# Side-chain chemistry at the edge of a PAAR domain

An exposed strand flanked by loops poses a double chemical problem: its backbone needs hydrogen-bond partners, while the nonpolar side chains nearby need shelter from water. Here a 64-residue minibinder meets such a site on a PAAR domain-containing protein from Gammaproteobacteria. Every structure and effect reported rests on computation, not measurement.

Target sequence: MRTIIQGKKVILVGDTTTTGGKVLSGSPLANQTQALARKGDPVFCPACKATGMISEGSTLANIAGVEIALEGHKVTCGCPDGCKLVASA

Starting binder: SEKKFKKLLKKFKKIFQKKFNDDEAKDMQELLESFIKTGLKNPKVRRLIIIVDDDKITLEAEEQ

The predicted pose of the binder on its target:
């Protein structure tokens, strides 16, 4: 069952974005099956054919001082607007 | 042992309930349980570090 923080699902490696992107890698700590993503983790953006990064995180929880990413958090890539994380089931 | 793990989780639950609202405390408890279970399965992890501040939780794993 996916952890929820501040009413939002945590993001795991392989989750998607609103622009069809995917989270490429995550933290060294994971829940049982997938690595938890954090602010700064790489996200592939198919619209720009480039790797961007997660640019937001939770102020409530972090791993080794780096904030955990939640669904709806912003991704910065070659598409500066409208790219946000989606928790894929 | 599993009994000691459950007692530890109860102690953290009380701490979270004092420092955070009910929803936040529940979220932190679930995250903490998942973190410890994952860390215990990883043979490279030597020590799990949990820091509870007034406004956040920090989770760290020390590797060998």
């Amino acid at each position: 069952m996916r952890t929820i923080i501040q009413g939002k699902k945590v993001i795991l490696v392989g989750d998607t974005t609103t622009t069809g992107g995917k989270v490429l890698s995550g933290s060294p700590l994971a829940n049982q099956t997938q690595a938890l993503a954090r602010k700064g983790d790489p996200v592939f953006c198919p619209a720009c054919k480039a790797t961007g990064m997660i640019s937001e995180g939770s102020t409530l929880a972090n791993i080794a001082g780096v904030e955990i990413a939640l669904e709806g958090h912003k991704v910065t890539c070659g598409c500066p607007d409208g790219c946000k994380l989606v928790a894929s089931a | 042992s599993e009994k000691k793990f459950k007692k530890l989780l109860k102690k953290f639950k009380k701490i979270f309930q004092k420092k955070f609202n009910d929803d936040e405390a529940k979220d932190m408890q679930e995250l903490l349980e998942s973190f410890i279970k994952t860390g215990l399965k990883n043979p490279k992890v030597r020590r799990l570090i949990i820091i509870v501040d007034d406004d956040k939780i920090t989770l760290e794993a020390e590797e060998q």

Initially, the binder's second strand pairs with the target backbone at L60, N62 and A64. Its second helix lies across target I5, L29, A30 and L60. Each step alters the parent sequence, meaning the best design so far.

## Step 1: M28Y

Relative to the parent sequence, M28Y is predicted to bind far worse. Binder M28, in the second helix, rests against target L60, whereas the variant has no reliable pose. The rigid, bulky phenol may not fit there, and methionine stays.

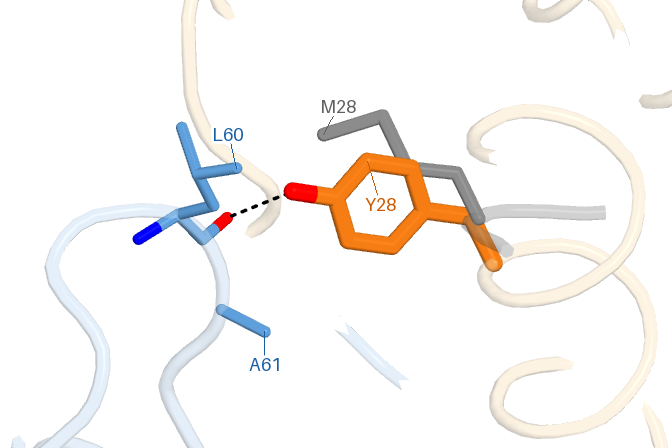
M28Y beside target L60 and A61, with the old side chain gray, the new one orange and target residues blue. Throughout, dashed lines are the polar contacts of just the one model drawn; the text goes by what most predictions agree on, which may be fewer bonds.

## Step 2: D27E/S34V

It seems that D27E/S34V, placed in the parent sequence, favors predicted binding. On the second helix, E27 keeps aspartate's contact with target I5 and hydrogen bond to the Q6 backbone, and also reaches I4 and the G7 backbone. Where serine grazed target N31, V34 lies against A30 and Q32. Binder T38 gains contacts with target L29 and N31, while binder L31 leaves target T3. Longer reach and added nonpolar surface may both help, and both swaps are carried forward.

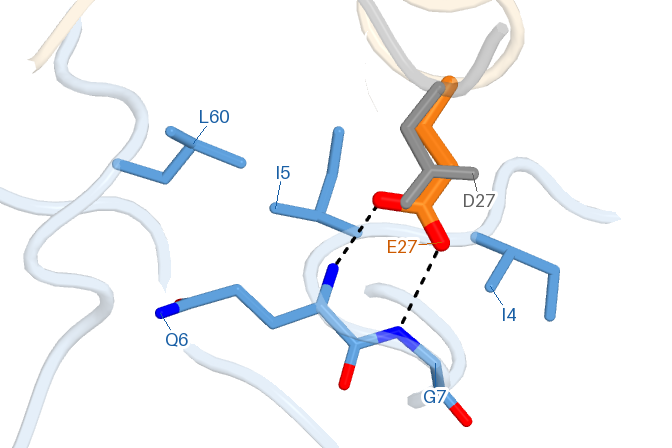
D27E with target I4, I5, Q6, G7 and L60.

## Step 3: K18E

Against the target, the K18E form is expected to perform about on a par with the parent sequence. Neither side chain at this first-helix position steadily touches the target, which probably explains why charge reversal matters little. Lysine is kept.

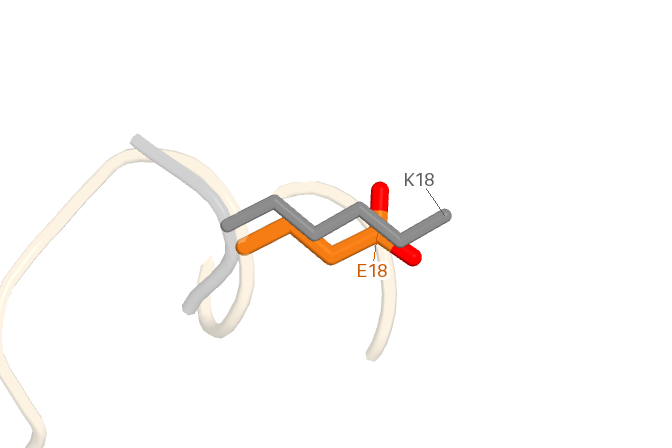
K18E, with no target residue close enough to draw.

## Step 4: F20Y/E24D

Weaker binding is computed for F20Y/E24D. Binder loop residue 20 and helix residue 24 touch target L60 before and after, and binder M28 gains contact with target A61. These contacts do not explain the decline, and neither swap is kept.

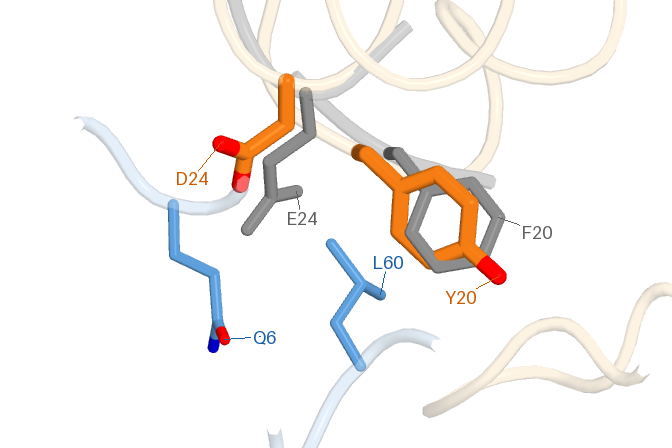
F20Y/E24D near target Q6 and L60.

## Step 5: E27W/E63G

Compared with the parent sequence, E27W/E63G is predicted to bind far worse. Tryptophan spreads over target I4, I5, L60 and A61 but forfeits the hydrogen bonds to Q6 and G7, while binder F20, E24 and M28 all lose target L60. Binder strand position 63 has no steady contact in either form. The indole plausibly displaces its neighbors, although glycine could also loosen the strand. The pair is discarded.

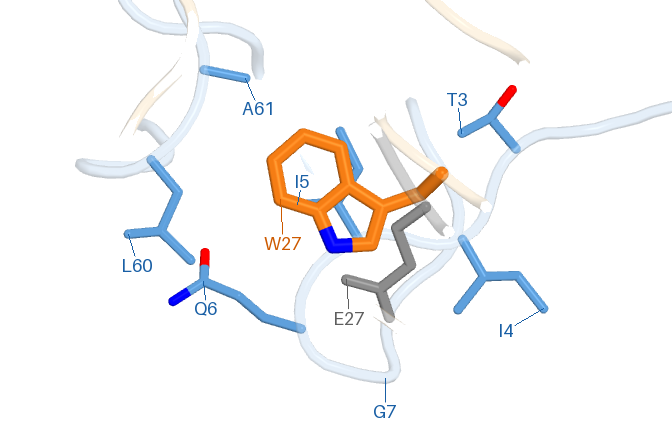
E27W among target residues including I4, I5, Q6, G7 and L60.

## Step 6: M28Q/L59T

In the parent sequence, M28Q/L59T appears highly unfavorable to modelled binding. Binder M28 had covered target L60, and binder L59 had paired with the backbone of target N62 and A64, but the variant cannot be placed with confidence. Making these nonpolar residues polar may disturb the interface or the binder's fold. Both swaps are dropped.

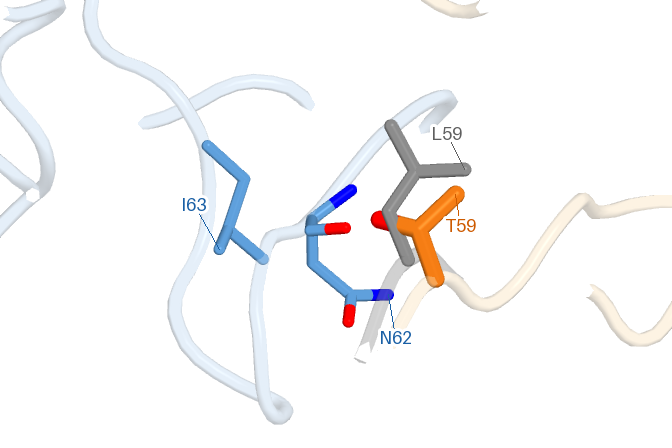
L59T near target N62 and I63, with the variant laid onto the earlier design's pose.

## Step 7: L31Y

The L31Y form is expected to perform far worse than the parent sequence. Leucine, in the second helix, sits against target I5 and I68. Tyrosine keeps I5 but exchanges I68 for target T3 and A61, while binder T38 and I57 lose target L29 and A61, respectively. The larger ring seems to unsettle the surrounding fit, and leucine remains.

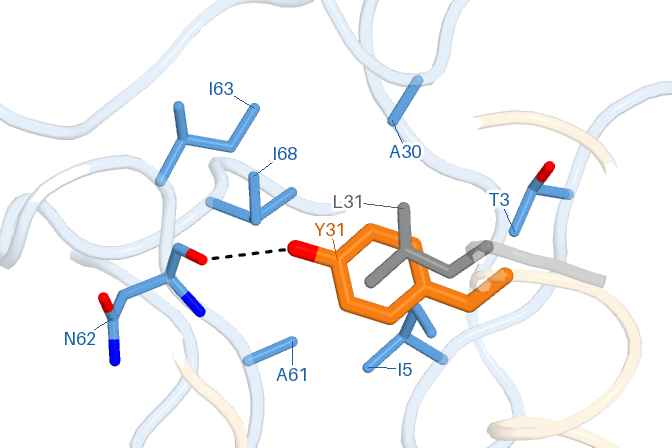
L31Y among target residues including T3, I5, A61 and I68.

## Step 8: E27I

Computation gives much weaker binding for E27I. Glutamate had bonded to the backbone of target Q6 and G7, whereas isoleucine yields no dependable pose. Its branched hydrocarbon cannot make those bonds, suggesting that this target loop needs a polar partner. E27 is retained.

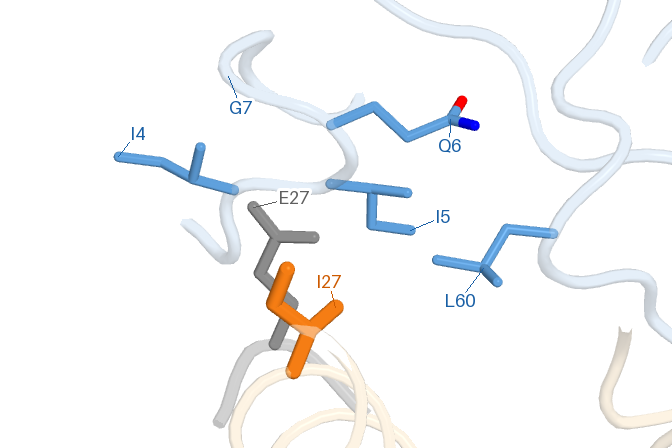
E27I with target I4, I5, Q6, G7 and L60.

## Step 9: M28I/A61K

Relative to the parent sequence, M28I/A61K is predicted to bind worse. Binder residue 28 still meets target L60, and binder strand residue 61 still meets target L29. The unchanged contacts leave the loss unexplained, and the pair is set aside.

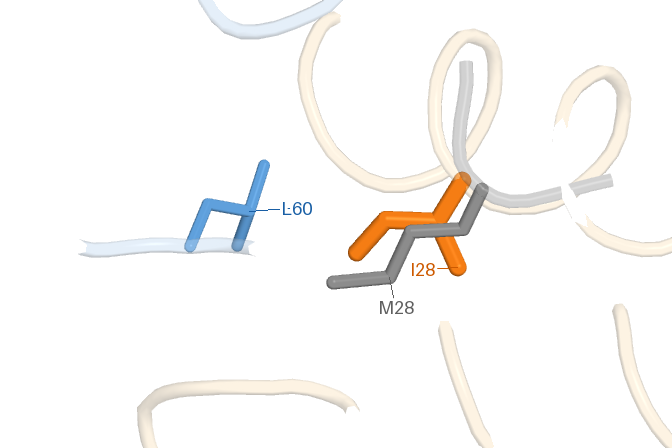
M28I beside target L60.

## Step 10: A61K

On its own, A61K also seems unfavorable to predicted binding. The binder's alanine nestles against target L29, which lysine only brushes, so a small nonpolar group probably suits this spot better than a long charged one. This swap could account for the preceding result without proving M28I harmless. Alanine stays.

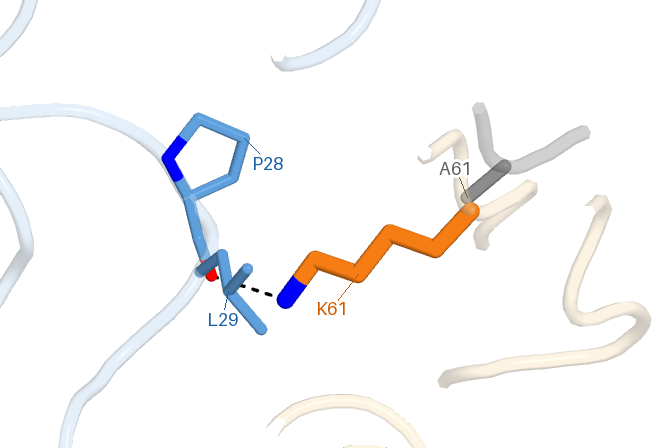
A61K beside target P28 and L29.

## Step 11: F20P

Against the target, the F20P form is modelled as performing far worse than the parent sequence. Phenylalanine reaches target L60 from a binder loop, but proline makes no lasting contact. A new contact between binder L59 and target I63 does not compensate. Lost cover over L60 and a constrained loop are both plausible causes, and F20 is kept.

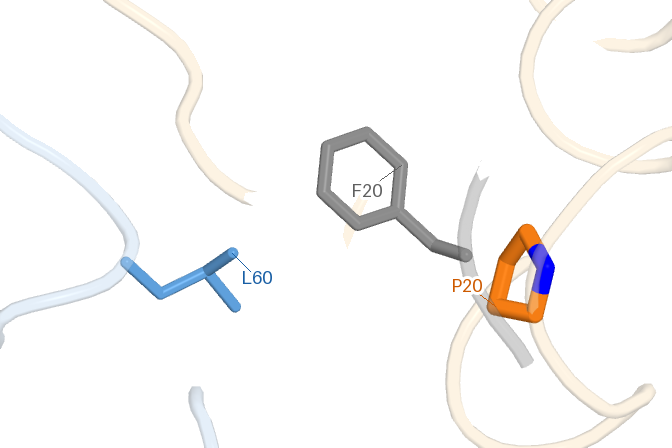
F20P beside target L60.

## Step 12: E30S/V34S

Weaker binding is computed for E30S/V34S. Binder residue 30 loses its glancing contact with target T3 and I4, and residue 34 trades packing against target A30 and Q32 for a hydrogen bond to N31. Binder T38 reverts to its starting contacts, giving up target L29 and N31. This is consistent with valine helping to seat the helix, although E30S may share responsibility. The parent sequence stands.

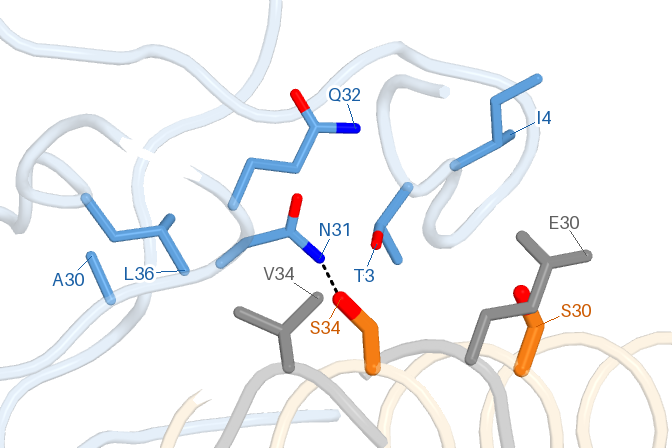
E30S/V34S with target residues including T3, I4, A30, N31 and Q32.

## Step 13: K56F/T58L

Compared with the parent sequence, K56F/T58L is predicted to bind far worse. Binder loop residue K56 had lain against target L60, and strand residue T58 had touched and hydrogen-bonded to target N62. The variant has no trustworthy pose. Losing the threonine hydroxyl or adding aromatic bulk could be responsible, and neither swap is adopted.

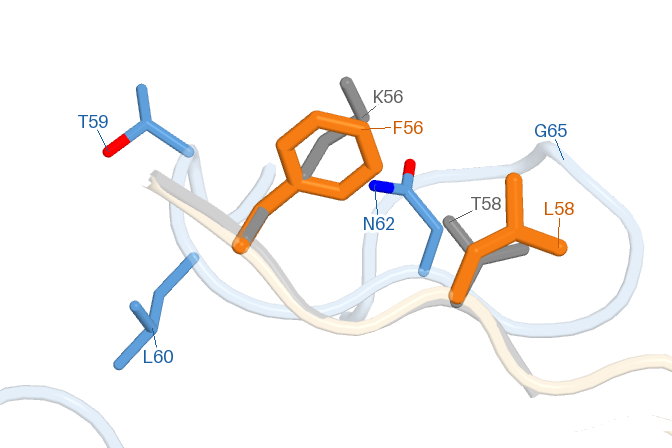
K56F/T58L with target T59, L60, N62 and G65.

## Step 14: I57V

Placed in the parent sequence, I57V appears favorable to modelled binding. Valine preserves the strand's backbone pairing with target L60 and N62, but gives up a further hydrogen bond to N62 and contact with target A61, which binder M28 now touches. Trimming one carbon may ease crowding, though the contacts alone do not establish this. V57 is carried forward.

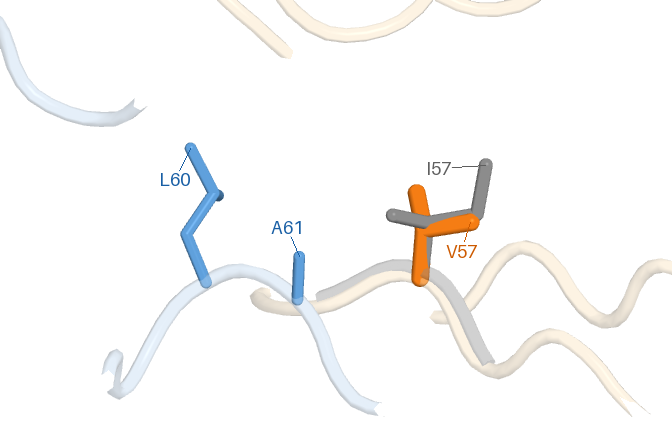
I57V beside target L60 and A61.

## Step 15: T38H

The T38H form is expected to perform far worse than the parent sequence. Threonine, on the second helix, contacts target L29 and A30 and bonds to the N31 backbone. Histidine still touches these residues but bonds to the target P28 backbone instead. Binder V34 loses target A30, while binder E60 gains target A64. The larger ring may shift the helix against this loop, and threonine remains.

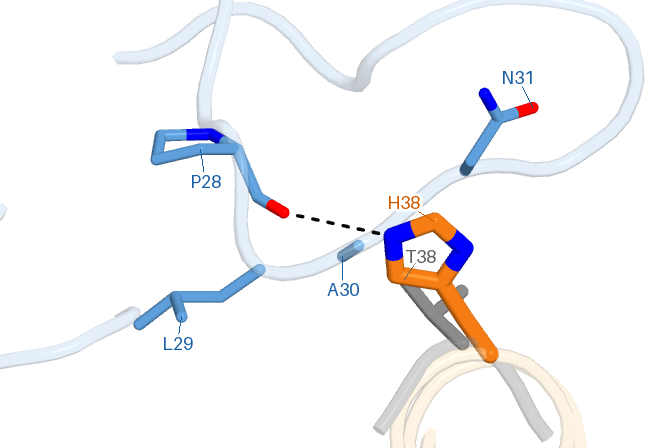
T38H with target P28, L29, A30 and N31.

## Step 16: M28L/K56R

Tighter binding is computed for M28L/K56R. Both binder positions keep their contact with target L60, and residue 28 relinquishes target A61. Leucine or arginine may fit more snugly there, but the contacts do not explain the gain, and neither swap can be credited alone. Both are kept.

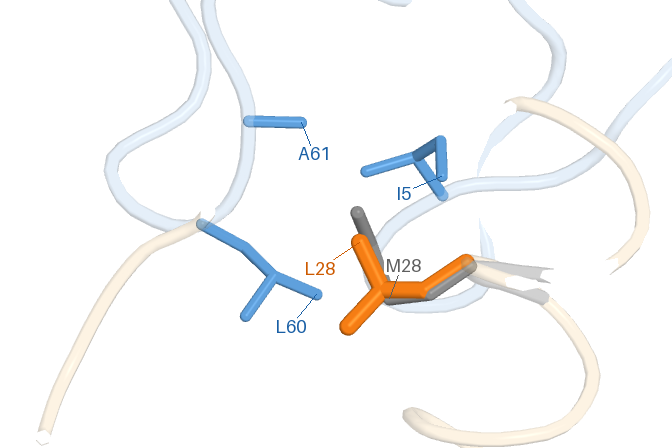
M28L with target I5, L60 and A61.

## What the target asks of a binder

The best design combines D27E/M28L/S34V/K56R/I57V. Its interface is modelled with confidence, and it is predicted to bind far better than the starting binder.

Final binder: SEKKFKKLLKKFKKIFQKKFNDDEAKELQELLEVFIKTGLKNPKVRRLIIIVDDDRVTLEAEEQ

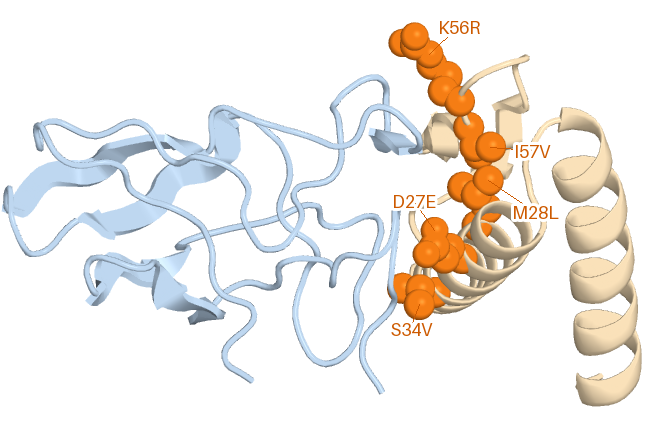
The final complex, with the target pale blue, the binder pale orange and side chains that differ from the start as orange spheres.

The predictions favor a binder strand that pairs with target L60, N62 and A64 through V57 and L59. Valine is preferred to isoleucine at binder position 57, T58 offers target N62 a polar partner, and a small binder A61 meets target L29. Around target L60, the favored arrangement combines the binder's aromatic F20 and aliphatic L28 with the long side chains of E24 and R56.

Along the binder helix, the predictions favor glutamate at 27 for the target's Q6 and G7 backbone, leucine at 31 for I5 and I68, and compact valine and threonine at 34 and 38 for the loop from L29 to Q32. Binder F35 also covers target L29 but is untested. The predictions disfavor bulky rings at binder positions 28, 31 and 38, hydrophobic replacements at 27, proline at 20 and lysine at 61. At this site, they point toward modest adjustments of length and shape that preserve hydrogen bonding to the target backbone.